Student: What surface does this 64-residue minibinder cover on its target, a Class II aldolase/adducin N-terminal domain-containing protein from Tremellomycetes?

Target: MSTQTSTQTATATNPILRLRGGPPAARSKPYRPPVFATKEEERKHLKERLAASFRIFSKLGYDEGVAGHITVRDPINPEAFWVNPYGVAFDLLTVSDLLLIDHDGNILEGTGKPGDGQIYNAAGFAIHGAVHKLRPDIHAAAHSHTTYGRAFSVLGRNLDIVSQDAAAFADTVRLYDSFGGIVLDDEEGRNICAALGPHGKGVILQNHGILSAAQTVDAAVAFFVRLEQLCESQLKSDSIGAPKAVEQEDIAAVFAAHGGEEEAFFQAQEMFEWIEHETGGDYKV

Starting binder: MSKEERAKAAILGSAYEARKDGDEEYVRNMEKYFGVNLDDYSDEELDEYERLWKENFGRSRRRR

A model of the two together, with the target as the first chain:
Amino acid sequence: MSTQTSTQTATATNPILRLRGGPPAARSKPYRPPVFATKEEERKHLKERLAASFRIFSKLGYDEGVAGHITVRDPINPEAFWVNPYGVAFDLLTVSDLLLIDHDGNILEGTGKPGDGQIYNAAGFAIHGAVHKLRPDIHAAAHSHTTYGRAFSVLGRNLDIVSQDAAAFADTVRLYDSFGGIVLDDEEGRNICAALGPHGKGVILQNHGILSAAQTVDAAVAFFVRLEQLCESQLKSDSIGAPKAVEQEDIAAVFAAHGGEEEAFFQAQEMFEWIEHETGGDYKV
Amino acid sequence: MSKEERAKAAILGSAYEARKDGDEEYVRNMEKYFGVNLDDYSDEELDEYERLWKENFGRSRRRR
């Protein structure tokens, strides 16, 4: 078996362009976050994408209980991040409900849950805060106690690379093989981030659930959806038989074509377009 | 392996991978927040920590 890696491959044609048919002008369009004239415009956009991401999670059923959190780094104060308030259903969240929290847990902006005020989940803060601090390239992270993510997380093992979608992660899904109960201090959050490593896009939290991490809210949503679906598919296939692993050479090829932030951003766009169409953008208030 | 040994493998193994990739910021963050210095370890020790970290977290050929 041979693998083709070279300096030319690292600087070669965008793999997304190889996946697209059609006219050259249409094929070449990048799928990247918008560029904003001001940080204030960027903040408004990110808060809107964050609110939309909760509506997407609600539509997909990733909203069970009050344990879910999605965060995005603030473009004006990069040492702080936006998060949902504790106890508000994902289907009811709007931009005005979001809280801006610094690394010390101080609430800098946001009204929080109507009637109850500024409440955030301390475990969510501990985990997501550590991720944003230790991996400055991670601008967004998503976590929820989803059915298949929780079910897979009790097995003491990582996902196997037995499908094209699993190969698109390659080795960027990690296992945090430790359970310390409710995460209430910085040490556990930092240990989760160490398990995630410098290139991790997802982590299975033993006895807990799953988390995704990305450069954009959009990509964090796409990675989370893929991770949850892989948990489901592997649980189902393992219950029937012994799946055949993807060959190592094929893993590298799939990852080069599908594993990047730009592809994840692209894959997320249809979900964000659907939710805006379905809601009329009512989450933007 | 104990929780402490798994954490140490993740800390040193992931930082070693990052150093080999030239990601100096990640290495500095890990050394700062965990109070470690990769230069205190031989390449053989760091290779073992990286192996342990990846073995526990990145299996690709599991069968029932």

Tutor: Its three helices cover target residues K133 to P136, the strand around R174, and the helix and loop from R190 to H199, while its tail reaches D160 and D238. Residues we discuss above 100 are the target's, and the rest are the binder's. All structures and outcomes here are computed, not measured.

Student: How does R62->K/R64->P look for binding?

Tutor: Unremarkable, with predicted binding about the same, so the starting design remains the parent, the one we build on. The tail loses R62's salt bridges to target D160 and D238, and R64's hydrogen bond to the D238 backbone. Neither replacement makes lasting contact, suggesting those interactions contribute little.

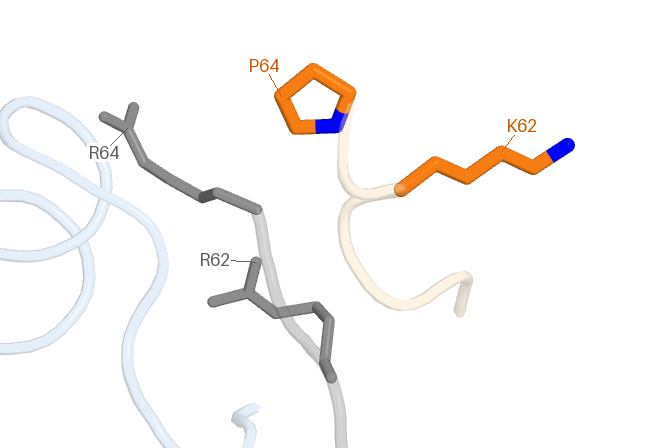
R62->K/R64->P is overlaid on the new pose, old side chains gray and new ones orange, with no target residue (blue elsewhere) near enough to draw. Here and below, any dashes link polar atoms that lie close in one sampled model; the text follows the consensus of the predictions, so the two can differ.

Student: Predict the consequence of E25->M/W53->M for target engagement.

Tutor: Probably weaker engagement. In the parent, E25 rests on target P136, while W53 in helix 3 lies against R174, G197 and P198 and hydrogen-bonds to the A195 backbone. Methionine lacks tryptophan's broad ring and NH donor, a plausible cause, but the variant cannot be placed reliably and neither mutation is isolated.

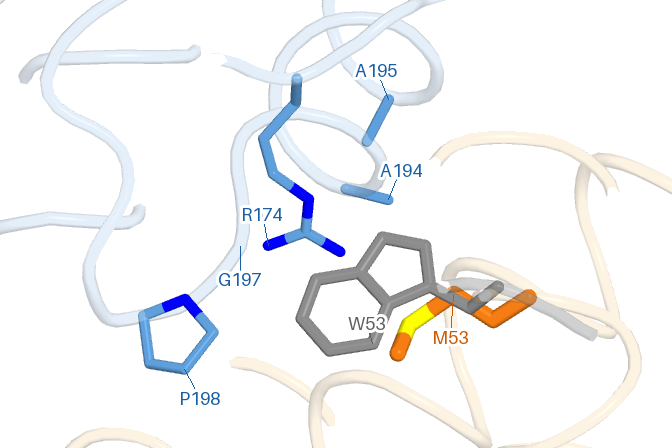
W53->M is shown with target R174, A195, G197 and P198.

Student: Does the A7->L variant show enhanced affinity over the parent?

Tutor: No, predicted affinity is comparable, and the parent stays. Alanine in helix 1 only grazes target N191, whereas the longer leucine rests against it. Covering this polar side chain apparently earns little.

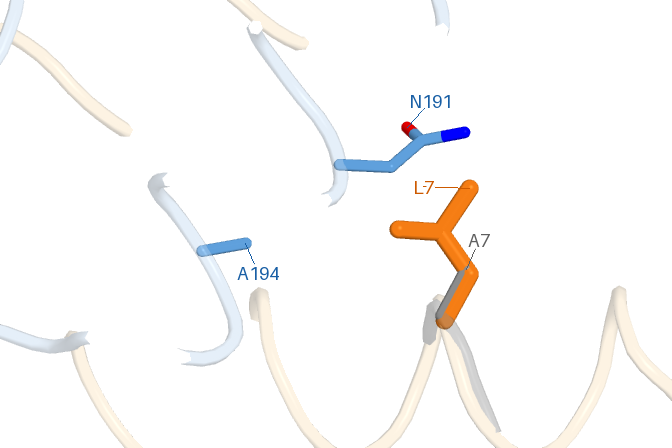
A7->L is shown beside target N191 and A194.

Student: Would E17->H/D21->Q hurt how this binder sticks to the target?

Tutor: No, it is predicted to help, and this becomes the parent. In helix 1, Q21 hydrogen-bonds to target H199 as D21 does, and position 17 remains marginal. The contacts don't explain the gain, though the binder does shed negative charge.

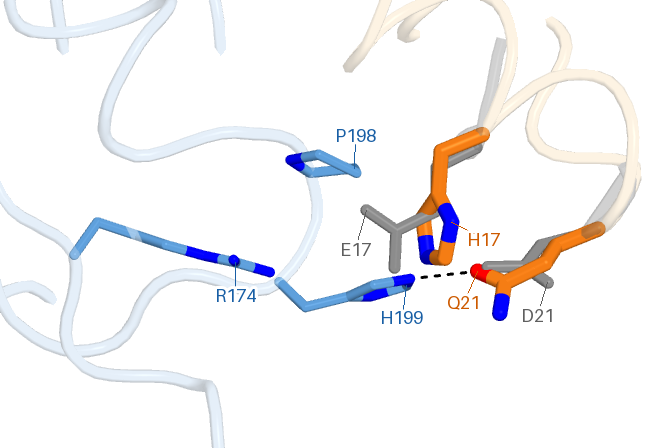
E17->H/D21->Q is shown with target R174, P198 and H199.

Student: With Y26->F/F57->W, does the binder become less sticky?

Tutor: Yes, far less sticky in the prediction, with no dependable pose. The parent's Y26, in helix 2, sits against target R135, G197 and P198, and its loop residue F57 touches L175 and pairs with its backbone. Losing the hydroxyl, enlarging the loop's ring, or both could be responsible.

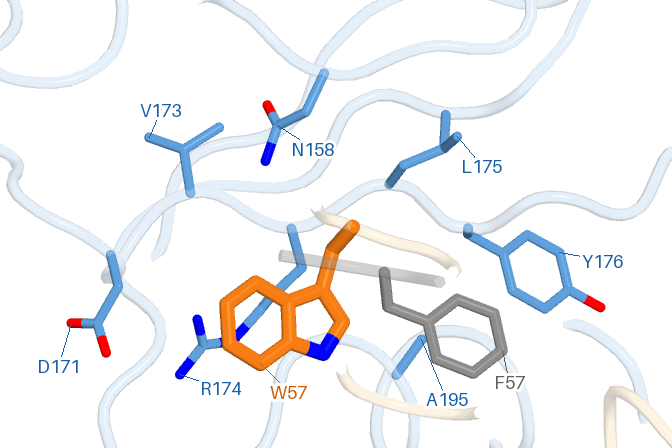
F57->W is shown with target N158, R174, L175 and Y176.

Student: Is the Y33->E variant a stronger binder than the parent?

Tutor: Yes, it is predicted to be stronger and is carried forward. Tyrosine in helix 2 lies against target K133, L134 and R190. Glutamate keeps touching L134 and R190 and forms a salt bridge with K133, so negative charge seems to suit this basic patch.

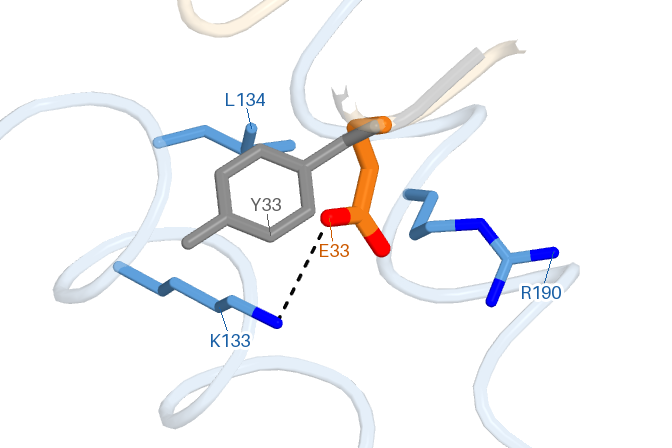
Y33->E is shown with target K133, L134 and R190.

Student: How does M30->S look for binding?

Tutor: Poor; predicted binding deteriorates. Methionine reaches from helix 2 to target A194, while serine merely brushes L134, and binder E33 also loses contact with R190. A short polar side chain probably leaves this nonpolar spot uncovered.

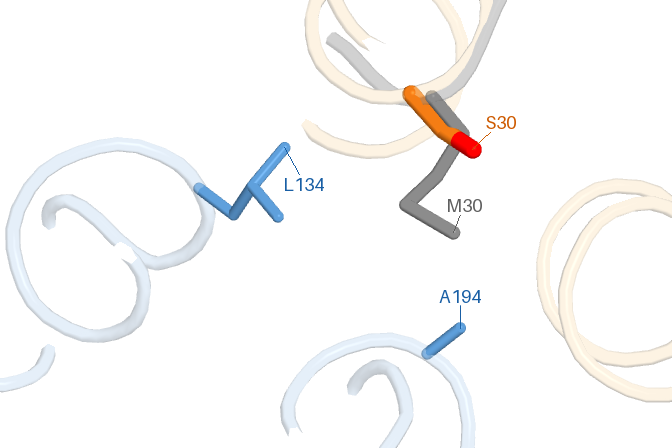
M30->S is shown with target L134 and A194.

Student: Predict the consequence of N29->L/E33->D for engagement.

Tutor: Probably much weaker engagement, and the pose is uncertain. Leucine's side chain cannot replace N29's hydrogen bond to the target L134 backbone. Aspartate retains E33's charge but may be too short to reach K133. Their separate effects are unknown.

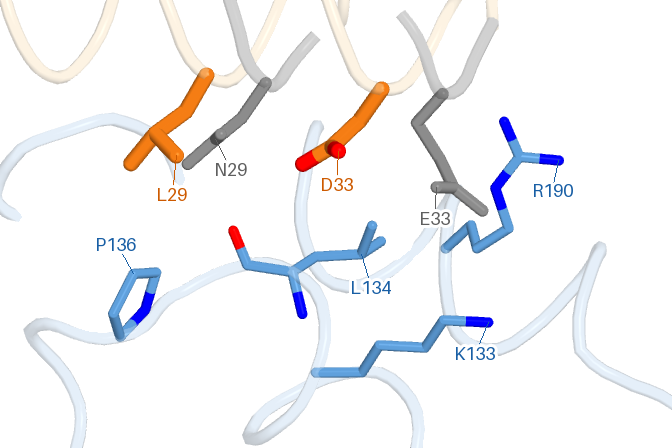
N29->L/E33->D is shown with target K133, L134, P136 and R190.

Student: Does Y26->N/N56->M enhance affinity over the parent?

Tutor: No, predicted affinity is greatly diminished, with no reliable placement. Asparagine removes the ring lying against target R135, G197 and P198. Binder loop residue N56 only skims N158, R174 and L175, so the lost ring is the likelier cause, although methionine could contribute.

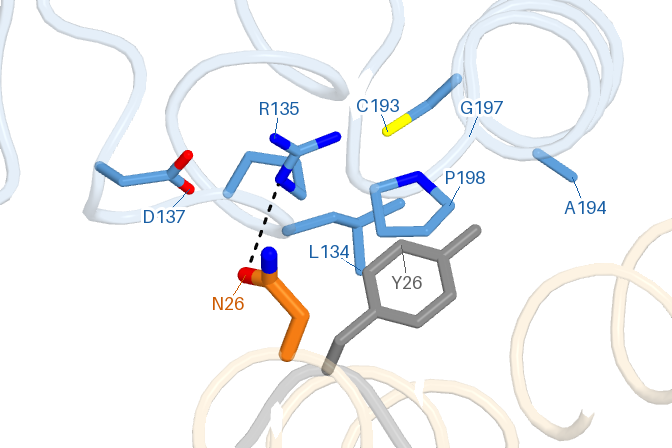
Y26->N is shown with target R135, G197 and P198.

Student: Would A10->T hurt how the binder sticks?

Tutor: No, no real effect is expected, and alanine stays. Threonine extends this helix 1 contact from target A194 to A195, while binder R6 stops resting on D177. The position seems to tolerate a little extra bulk without benefiting.

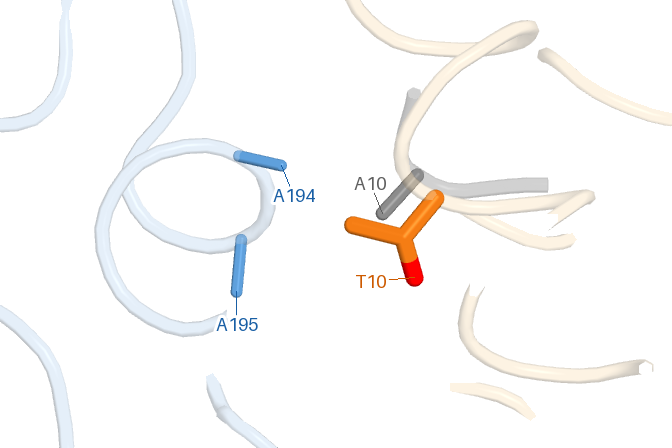
A10->T is shown beside target A194 and A195.

Student: With Q21->D/F57->Q, does the binder become less sticky?

Tutor: No, it is modelled as stickier and becomes the parent. Position 21 returns to aspartate, still bonded to target H199. F57 has only glancing contacts in the outgoing parent, whereas Q57 hydrogen-bonds with target N158, including backbone to backbone. Binder R6 also gains a bond to S178. A polar loop anchor may explain the gain, but neither mutation is tested alone.

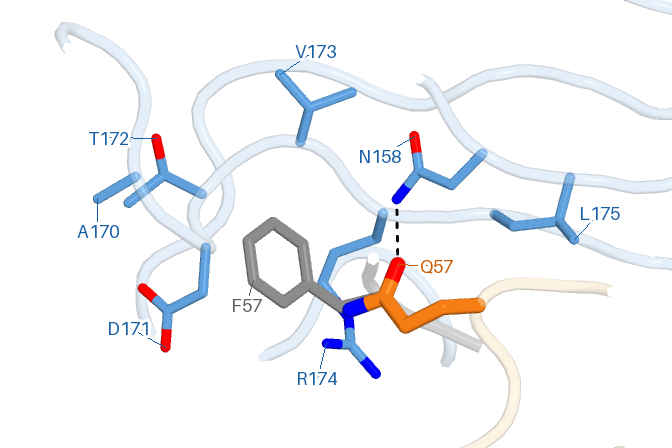
F57->Q is shown with target N158, V173, R174 and L175.

Student: Is Y26->F/Q57->W a stronger binder than the parent?

Tutor: No, it is predicted to be weaker. F26 keeps tyrosine's contacts, but W57 trades the bonds to target N158 for contact with D177, and R6 loses its bond to S178. New contacts from binder S14, W53 and N56 apparently don't compensate. The loop is suspect, though the missing hydroxyl may matter too.

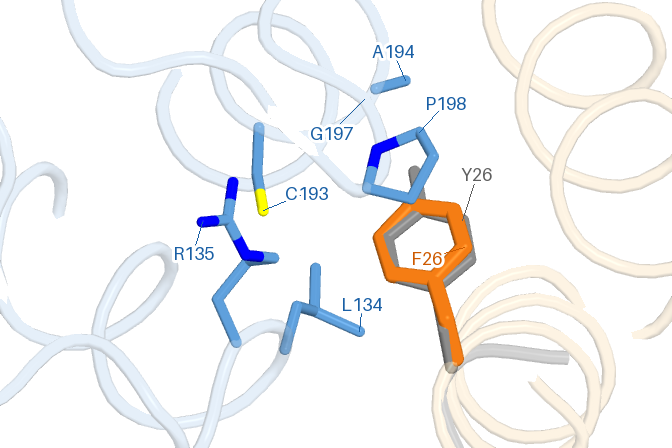
Y26->F is shown with target R135, G197 and P198.

Student: How does A7->L/D23->V look for binding?

Tutor: Promising: predicted binding improves, and both mutations are kept. L7 again meets target N191, while loop position 23 goes from grazing P198 to grazing H199. Binder R6 gains a salt bridge with D177 and W53 a bond to the A194 backbone, as K3 loses its bond to F179. Leucine alone makes little difference in the starting design, so the gain may involve valine, the pairing or the changed parent.

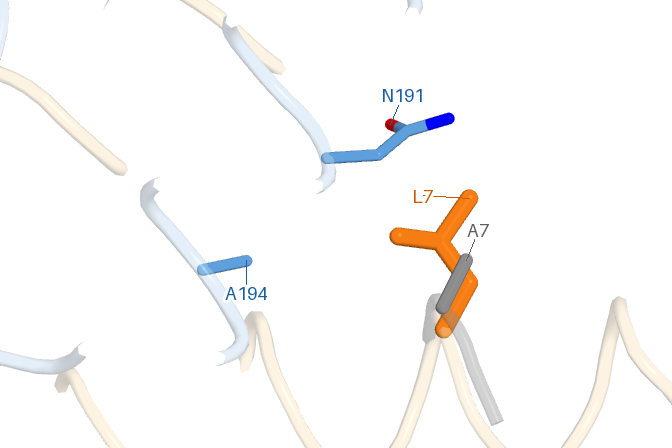
A7->L is shown with target N191 and A194.

Student: Predict the consequence of H17->R for engagement.

Tutor: Probably no change, so histidine stays. It skims target P198 and H199, and arginine only skims P198. This position seems too peripheral for the added charge to help.

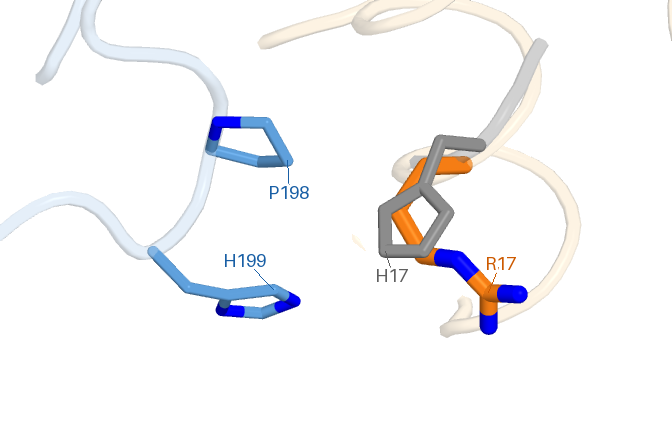
H17->R is shown near target P198 and H199.

Student: Does M30->N/W53->I enhance affinity over the parent?

Tutor: No, computed affinity is sharply diminished, and no trustworthy pose emerges. The parent's M30 covers target A194, while W53 lies against R174, G197 and P198 and bonds to the A194 and A195 backbones. Asparagine is shorter and more polar than methionine, and isoleucine has neither ring nor side-chain donor. Both losses plausibly matter, consistent with the earlier variants at these positions.

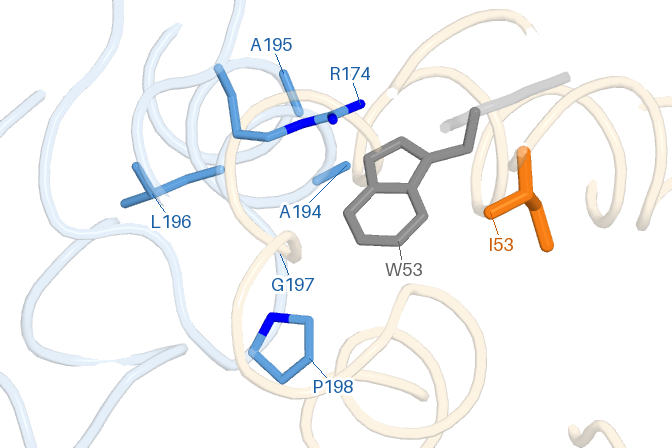
W53->I is laid onto the parent's pose with target R174, A194, A195, G197 and P198.

Student: Would K3->N/A18->L hurt how the binder sticks?

Tutor: Yes, it's predicted to hurt badly, leaving the pose unresolved. In the parent's helix 1, K3 hardly reaches target S178 and F179, while A18 sits directly against P198. Leucine may crowd that close fit, but losing the lysine cannot be ruled out as a cause.

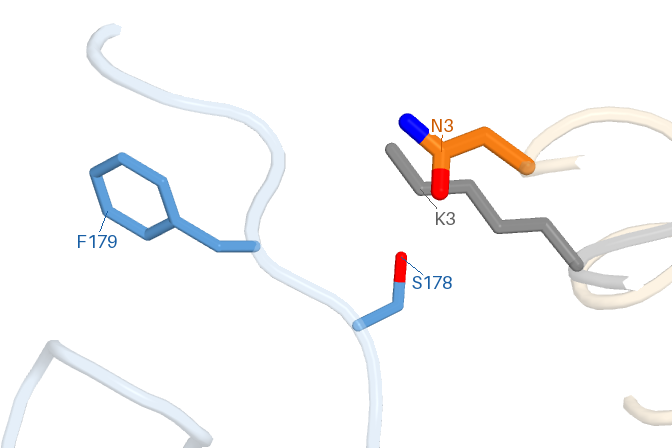
K3->N is shown near target S178 and F179.

Student: Which design comes out best overall?

Tutor: The one carrying A7->L/E17->H/D23->V/Y33->E/F57->Q. Its predicted binding is far better than the starting design's, and its interface is modelled with confidence.

Final binder: MSKEERLKAAILGSAYHARKDGVEEYVRNMEKEFGVNLDDYSDEELDEYERLWKENQGRSRRRR

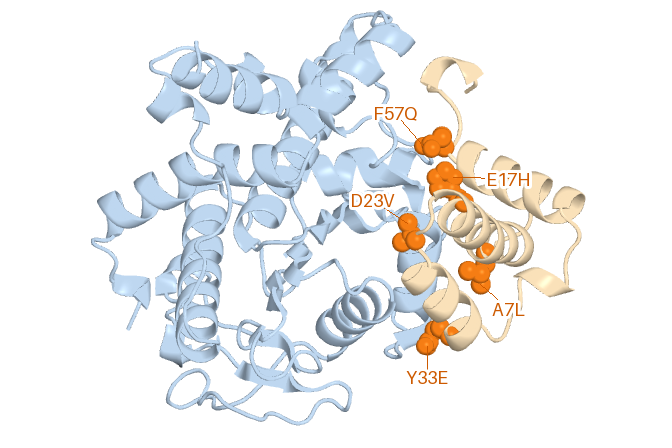
The final complex shows the target in pale blue and the binder in pale orange, with side chains that differ from the start as orange spheres.

Student: So what does this target want from a binder?

Tutor: The predictions favor close cover over target A194 to P198: aromatic rings at binder Y26 and W53, a long nonpolar side chain at M30, and probably a small one at A18. Of these, only M30 is tested alone. Around that core they favor matched polar groups, with binder E33 pairing with target K133, N29 with the L134 backbone, Q57 with N158, R6 with D177, and aspartate or glutamine at 21 with H199.

They argue against shrinking the core's large side chains, and against the combinations that put leucine at 18, tryptophan at 57, or leucine at 29 with aspartate at 33. Extra contact alone, as from binder T10, brings no expected gain, and the tail contacts from R62 and R64 appear dispensable.